The target was the ribosomal subunit interface protein from Actinomycetes.

Target sequence (residues cited without a prefix): MDYIQVSLAEAIPEQARDYASARIGSLDRYAPERIDFAWVNLTSDKAVIHAHARFDLKWVEVQAYAEANTVTEVIDLLRERMRRQLVSMHN

Starting antibody Fv (heavy chain H:, light chain L:, each numbered sequentially): VH: QVQLVQSGAEVKKPGASVKVSCKAFGYTFTDSVIHWVRQAPGQGLEWVGWINALFGKTNYAQKFQGRVTMTRDTSISTAYMELSRLRSDDTAVYYCAREPIGEDRIDIWGQGTMVTVSS VL: DIQMTQSPSSVSASVGDRVTIACRASESIWKHLNWYQQRPGKAPQLLIYAASNLQSGVPSRFSGSGSGTDFTLTINSLQPEDFATYYCQQSYGEPDTFGGGTKLEIK

Predicted starting complex, target first:
Amino acid sequence: MDYIQVSLAEAIPEQARDYASARIGSLDRYAPERIDFAWVNLTSDKAVIHAHARFDLKWVEVQAYAEANTVTEVIDLLRERMRRQLVSMHN
Amino acid sequence: QVQLVQSGAEVKKPGASVKVSCKAFGYTFTDSVIHWVRQAPGQGLEWVGWINALFGKTNYAQKFQGRVTMTRDTSISTAYMELSRLRSDDTAVYYCAREPIGEDRIDIWGQGTMVTVSS
Amino acid sequence: DIQMTQSPSSVSASVGDRVTIACRASESIWKHLNWYQQRPGKAPQLLIYAASNLQSGVPSRFSGSGSGTDFTLTINSLQPEDFATYYCQQSYGEPDTFGGGTKLEIK
Repeated sequence: MDYIQVSLAEAIPEQARDYASARIGSLDRYAPERIDFAWVNLTSDKAVIHAHARFDLKWVEVQAYAEANTVTEVIDLLRERMRRQLVSMHN
Repeated sequence: QVQLVQSGAEVKKPGASVKVSCKAFGYTFTDSVIHWVRQAPGQGLEWVGWINALFGKTNYAQKFQGRVTMTRDTSISTAYMELSRLRSDDTAVYYCAREPIGEDRIDIWGQGTMVTVSS
Repeated sequence: DIQMTQSPSSVSASVGDRVTIACRASESIWKHLNWYQQRPGKAPQLLIYAASNLQSGVPSRFSGSGSGTDFTLTINSLQPEDFATYYCQQSYGEPDTFGGGTKLEIK
């Protein structure tokens, strides 16, 4: 994976950047090609954290969305949803 | 019975190359990432790299960049690791190991291949 | 790269003892740690994944705990077949890295 961009809304703890980078970045090994660019965005609305991720592959985008009450929960859910899409490409 | 069966021991001179094979049995080979891990005599485990069995995508530890090539042949469910420009400190047991796609852990290891590099 | 440090490097214990082995990461790896057992002359085997989950077929006397940077593997009621070297490995970020190992010797 060449680049991963993590965008955090003001209310999101900065340590979420490293966690998102590591956990979403680790999905590279399951993708059909080198992922040239990955994007992760975290925002909050009251107590709910919203997460969105996109992988730009050569000819397709892989996207997922998740909501949870903590940074680690939302990133773990997001990772799982991205992972399932990548695994389905093996089928 | 999921298993990985590796090629036999090799004795090489410095400067030569070695190619170790790893054949998968009992599961769909293309549903895995194959890791290569080595262990020098009396030493710990050192990660060499991985290959995605379906797509052939690889990632190598920086220490081995330029000297290691990982390939696979899906028609015979076999992964390969080739290490070139061998030197004496490459003497080790080389393991292939399976990570089932998406599981983030290595669950099955091959029996290991001893590679001895001596002048 | 994330360095994994194991301690002690070796330990001697008797059958029936409770043994703990420590693993420390150079930065937070949250819960993303695996434990492997390697008996003499054999390939490693997975014991614990994601810090605390027991792999199928592994005896319940093995357990793992910890998060962040500090992790432990515990063997309750040590058995003769537990004579082996134990490795931690982080699965948090690439490159995957292993600890230096802890050799368990049975008196």

All structures and changes in binding described here were predicted by computation, not measured.

The first trial made the mutation H:I101F in CDR-H3, where isoleucine had rested against the target's Tyr30, Val87 and His90. The variant came out ahead in the prediction and became the template for further mutations. Phenylalanine kept Tyr30 and Val87 while losing His90, and its broad ring probably filled the space between these helical residues better.

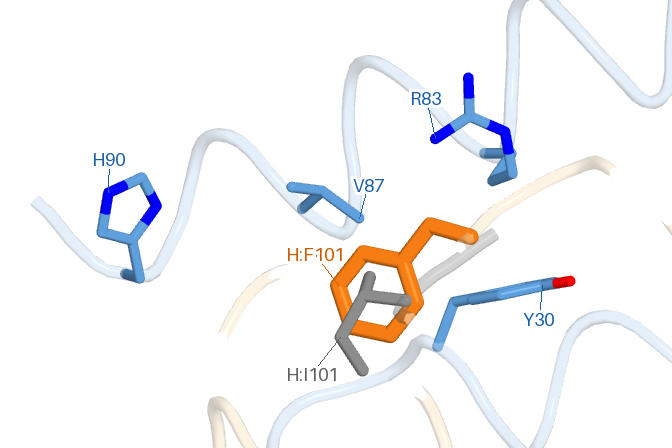
H:I101F beside Tyr30, Arg83, Val87 and His90, with the old side chain gray, the new one orange and target residues blue. Each close-up shows one of several predicted models, with close polar atoms joined by dashes; some don't hold up in repeat predictions, and the text doesn't count them.

Trial 2 introduced L:H32L in CDR-L1, replacing a histidine that hydrogen-bonded to Tyr19 and lay against Arg23. It came out level in the prediction and was not kept. Leucine touched only Arg23, suggesting that the hydrogen bond was worth little.

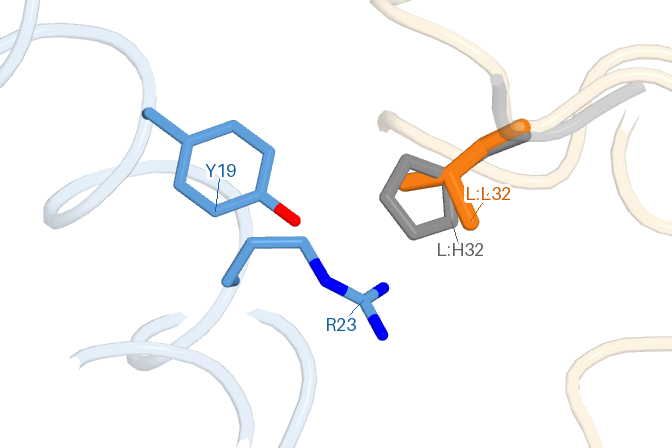
L:H32L beside Tyr19 and Arg23.

Trial 3 paired H:N52D and H:F55Y in CDR-H2. The asparagine had hydrogen-bonded to the Arg29 backbone, and the phenylalanine had nestled among Tyr30, Ala31, Pro32, Val87 and His90. In the prediction, the pair fell far behind the template. Aspartate only grazed Arg29 and Tyr30, while tyrosine lost Tyr30 and Val87. Aspartate cannot donate a hydrogen bond to a backbone carbonyl, a plausible cause, though neither mutation was tested alone.

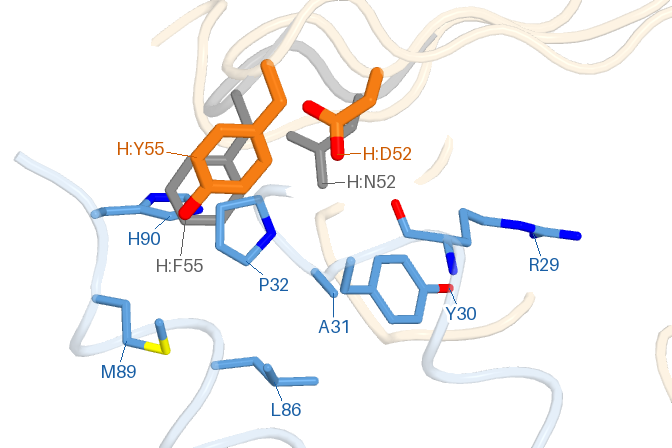
H:N52D and H:F55Y near Arg29, Tyr30, Ala31, Pro32 and His90.

In trial 4, H:N52G replaced the same asparagine, and L:Y92P replaced a CDR-L3 tyrosine that covered Tyr19, Ala22 and Arg23 and hydrogen-bonded to the Asp18 backbone and, through its own backbone, to Arg23. This design came out far behind in the prediction. The binder shifted on the target, leaving glycine without a lasting contact and proline against Arg79. Both residues alter backbone flexibility, so distorted loops may have compounded the lost contacts.

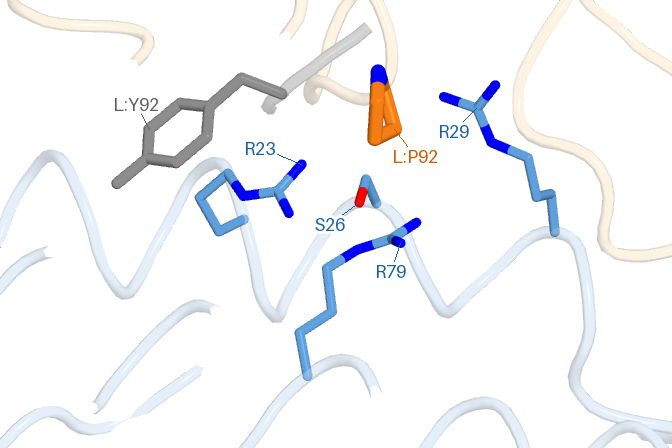
L:Y92P near Arg23, Ser26, Arg29 and Arg79, with the old binder overlaid on the new pose.

Trial 5 combined L:H32L and L:Y92F, changing two neighbors of Tyr19 and Arg23. The prediction put it level with the template, which stayed in place. Leucine still met Arg23 and phenylalanine still covered Tyr19, Ala22 and Arg23, but neither made hydrogen bonds. Packing apparently sufficed along this helix.

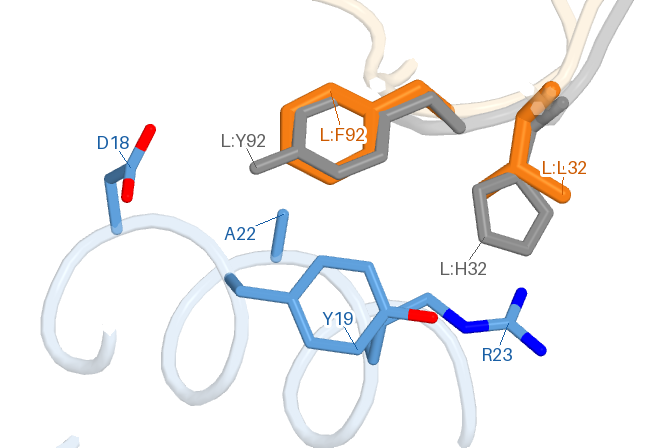
L:H32L and L:Y92F beside Asp18, Tyr19, Ala22 and Arg23.

Trial 6 lengthened the amide bonded to Arg29 with H:N52Q, while L:W30T removed a CDR-L1 tryptophan spanning Gln15, Tyr19 and Thr72. Together they finished far behind in the prediction. Glutamine bonded to the backbones of Arg29 and Ala31, but nearby H:Phe55 lost much of its packing, and threonine reached only Tyr19. Either a crowded CDR-H2 or the missing indole could have been responsible.

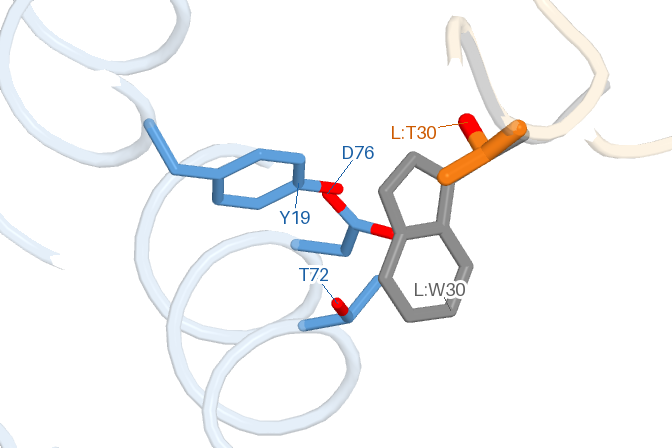
L:W30T near Tyr19, Thr72 and Asp76, with the old binder overlaid on the new pose.

Trial 7 brought together H:F101I, at the ring touching Tyr30 and Val87, and L:W30Y, at the same tryptophan. The result came out behind in the prediction. Isoleucine regained His90, and tyrosine held Tyr19 and Thr72 but not Gln15. Reversing the first mutation probably contributed, leaving the tyrosine's effect uncertain.

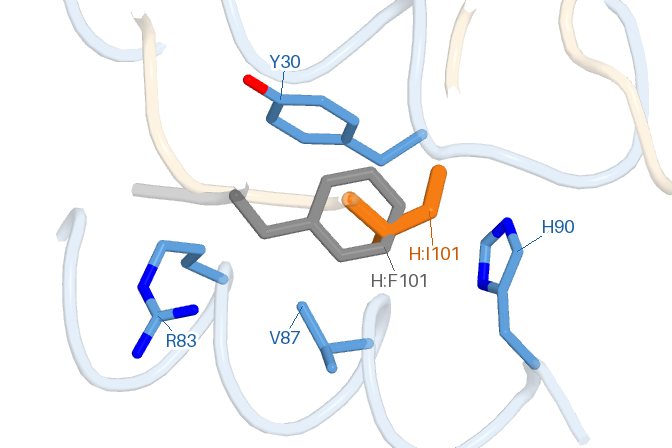
H:F101I beside Tyr30, Arg83, Val87 and His90.

In trial 8, L:Y92N alone replaced the ring lying over Tyr19, Ala22 and Arg23. The prediction placed it behind the template. Asparagine still touched Tyr19 and Arg23 but lost Ala22 and the hydrogen bonds, and the salt bridge from H:Asp104 to Arg23 disappeared. A short polar side chain seemed a poor cover for this helix face.

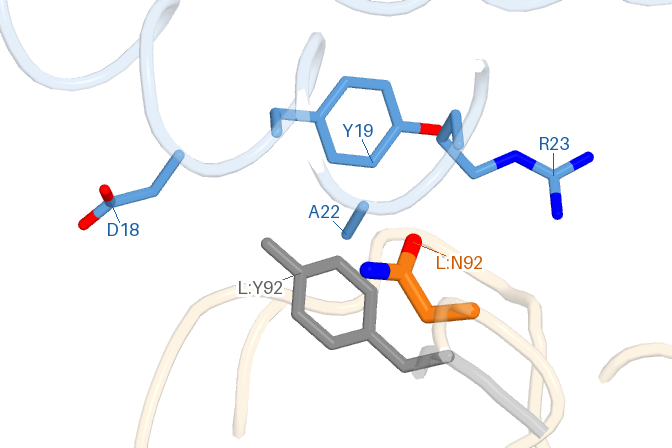
L:Y92N beside Asp18, Tyr19, Ala22 and Arg23.

Trial 9 joined H:E103T, at a CDR-H3 glutamate with no persistent target contact, to L:Y92F, which removed the hydroxyl bonded to Asp18. The pair came out ahead in the prediction, and both mutations entered the template. Threonine also stayed clear of the target, while phenylalanine kept the tyrosine's other interactions, so the contacts did not explain the gain. Trial 5 hinted that L:Y92F was neutral, but an indirect benefit from H:E103T was never tested separately.

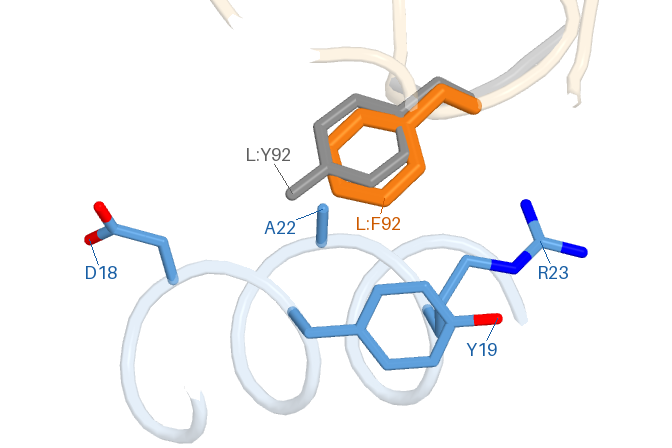
L:Y92F beside Asp18, Tyr19, Ala22 and Arg23.

Trial 10 added hydroxyls through H:F55Y and L:F92Y, to the ring between Pro32 and His90 and the ring over Tyr19, Ala22 and Arg23. It finished level in the prediction and was set aside. H:Tyr55 bonded to the backbones of Leu86, Val87 and His90, and L:Tyr92 to that of Asp18. These bonds may only have repaid the cost of taking the hydroxyls out of water.

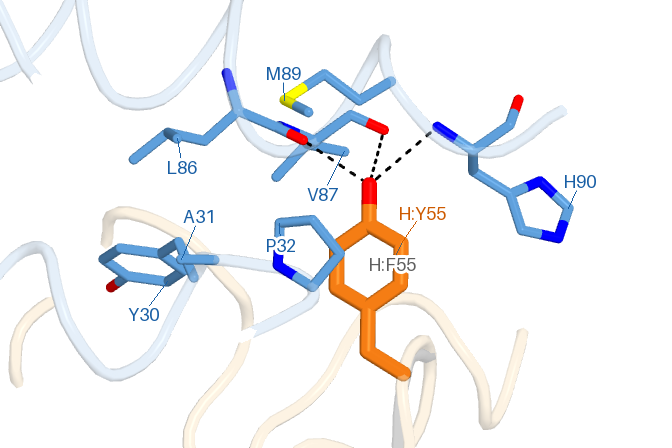
H:F55Y among Tyr30, Pro32, Leu86, Val87 and His90.

In trial 11, H:F55Y was accompanied by H:L54Y, at the adjacent leucine that touched Val87 and His90. This combination slipped behind in the prediction. H:Tyr54 bonded to the His90 backbone, but both positions lost Val87, and H:Tyr55 also lost Tyr30. Neighboring tyrosines were perhaps too bulky to settle onto this patch together.

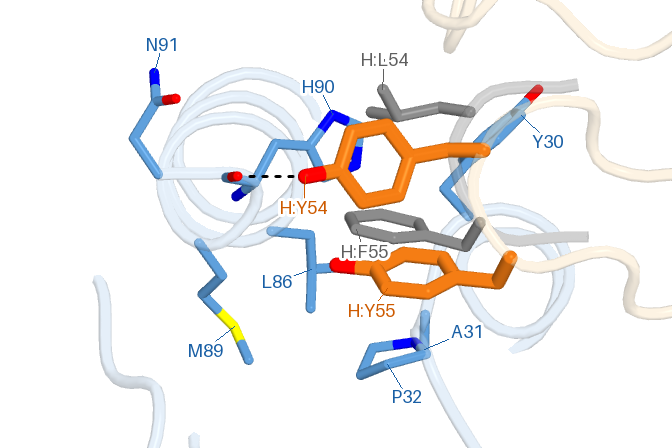
H:L54Y and H:F55Y near Tyr30, Ala31, Pro32 and His90.

Trial 12 coupled H:F55Y, at the ring beside Pro32 and His90, with L:F92M, at the ring covering Tyr19, Ala22 and Arg23. The prediction came out level, leaving the template unchanged. Tyrosine kept its predecessor's packing and added the backbone bonds seen in trial 10, while methionine preserved the contacts at its site. That position therefore appeared to need hydrophobic bulk more than aromaticity.

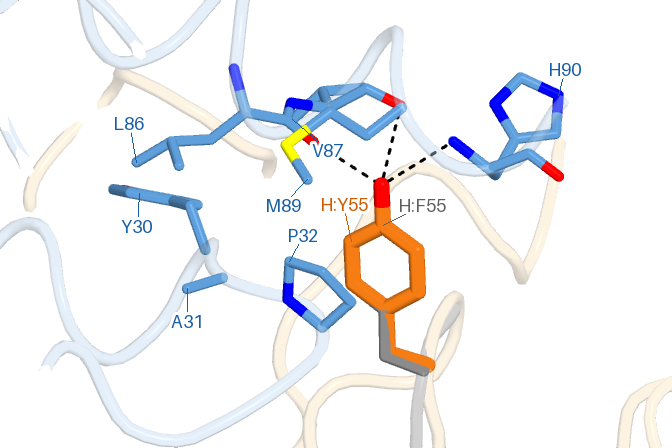
H:F55Y among Tyr30, Pro32, Leu86, Val87 and His90.

Trial 13 applied L:H32L to the current template, where histidine still bonded to Tyr19 and touched Arg23. It again came out level in the prediction and was not retained. Leucine stayed against Arg23, which lost its hydrogen bonds to the backbones of L:Ser91 and L:Phe92. Those bonds also seemed dispensable.

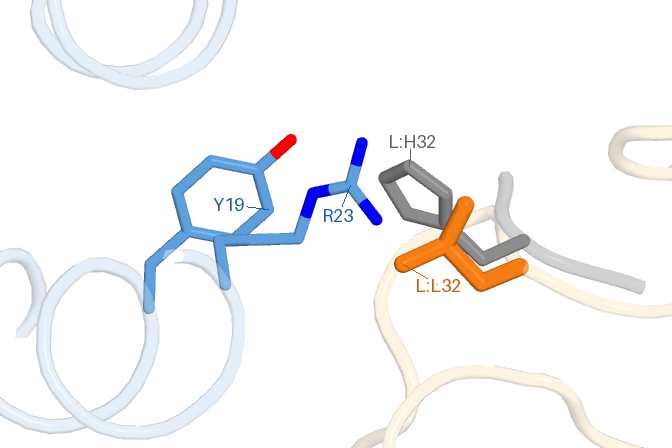
L:H32L beside Tyr19 and Arg23.

With H:F55Q and L:F92E, trial 14 put polar side chains in place of the rings at Pro32 and Tyr19, respectively. The design landed far behind in the prediction. Glutamine bonded to the Ala31 backbone and touched Pro32 and Glu33, abandoning Tyr30, Val87 and His90, while glutamate remained over Tyr19, Ala22 and Arg23. Lost hydrophobic burial at either site or both was the likely cost.

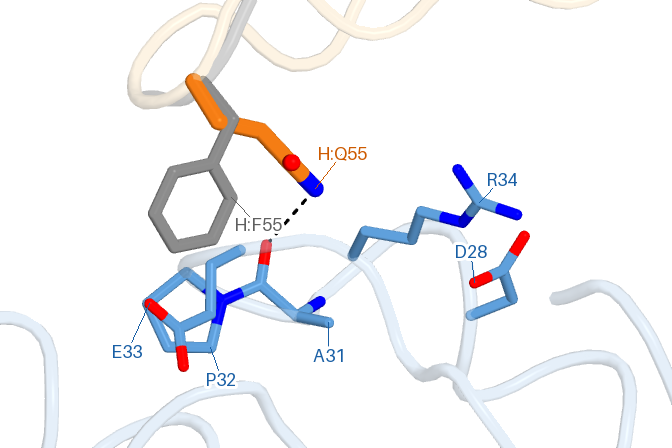
H:F55Q near Ala31, Pro32 and Glu33, with the old binder overlaid on the new pose.

Trial 15 tested L:D96L in CDR-L3, where aspartate formed a salt bridge with Arg29. It came out behind in the prediction. Leucine found no stable contact, so it apparently gave nothing in return for the lost charge pair, even though H:Asp104 now bridged to Arg29.

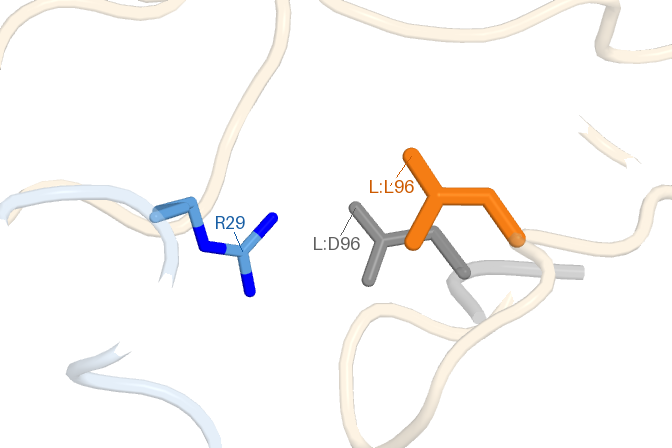
L:D96L beside Arg29.

Trial 16 replaced that salt-bridging aspartate through L:D96W, along with the histidine at Tyr19 and Arg23 through L:H32L. The prediction put the pair ahead, and it became the template. Tryptophan lay against Arg29 and leucine against Arg23, while H:Val33 regained Arg29 and Tyr30. Since L:H32L alone had been neutral, the gain probably came from the tryptophan. An indole can offer arginine a broad face and a cation–π interaction, which leucine at this position could not.

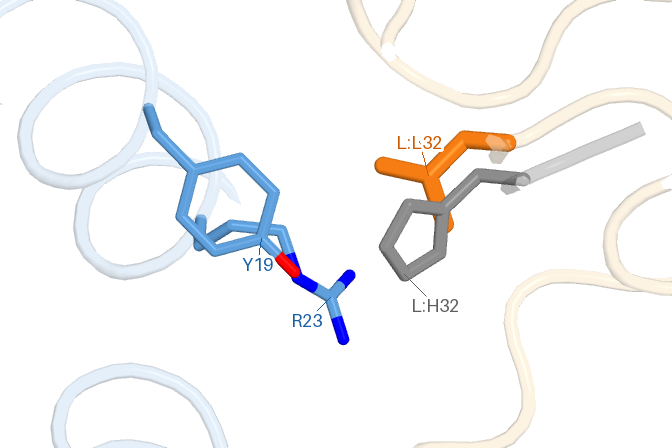
L:H32L beside Tyr19 and Arg23.

In trial 17, H:F55P removed the ring seated among Tyr30, Ala31, Pro32, Val87 and His90. The variant fell behind in the prediction. Proline reached only Pro32, and H:Lys57 lost its hold on Glu33, suggesting both an underfilled site and a disturbed loop.

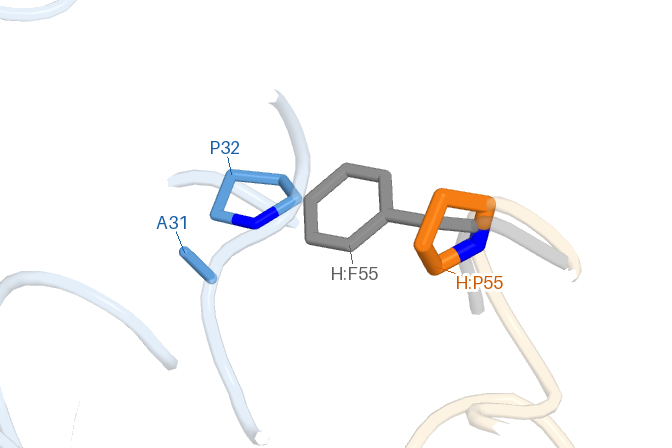
H:F55P near Ala31 and Pro32, with the old binder overlaid on the new pose.

The best design overall was that of trial 16, carrying H:I101F, H:E103T, L:H32L, L:Y92F and L:D96W. It came out far ahead of the start in the prediction, with a confidently modelled interface.

Its sequence was: VH: QVQLVQSGAEVKKPGASVKVSCKAFGYTFTDSVIHWVRQAPGQGLEWVGWINALFGKTNYAQKFQGRVTMTRDTSISTAYMELSRLRSDDTAVYYCAREPFGTDRIDIWGQGTMVTVSS VL: DIQMTQSPSSVSASVGDRVTIACRASESIWKLLNWYQQRPGKAPQLLIYAASNLQSGVPSRFSGSGSGTDFTLTINSLQPEDFATYYCQQSFGEPWTFGGGTKLEIK

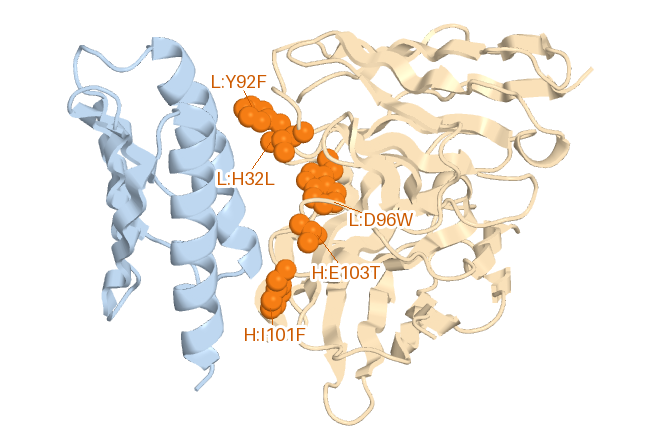
The final complex, with the target pale blue, the binder pale orange and side chains differing from the start as orange spheres.

The predictions favored a binder that covered the target's Tyr30, Pro32, Val87 and His90 with hydrophobic side chains: the rings of H:Phe101 and H:Phe55, the latter replaceable by tyrosine, alongside H:Leu54. Around Arg29 they favored H:Asn52 bonding to the backbone, H:Trp50 and L:Trp96 providing aromatic surfaces, and H:Glu99, H:Asp104 and L:Glu94 supplying negative charge. Along the helix bearing Tyr19, the best design kept the large L:Trp30, while position L:92 accepted phenylalanine, tyrosine or methionine, and L:32 histidine or leucine.

The predictions disfavored asparagine at L:92, proline at H:55 and leucine at L:96. Adjacent tyrosines at H:54 and H:55, polar replacements at H:55 and L:92 together, and every design that changed H:Asn52 or L:Trp30 also fell behind, although that evidence came only from paired mutations. Extra hydrogen bonds brought no evident gain in predicted binding, which tended instead to reward large, well-seated nonpolar surfaces.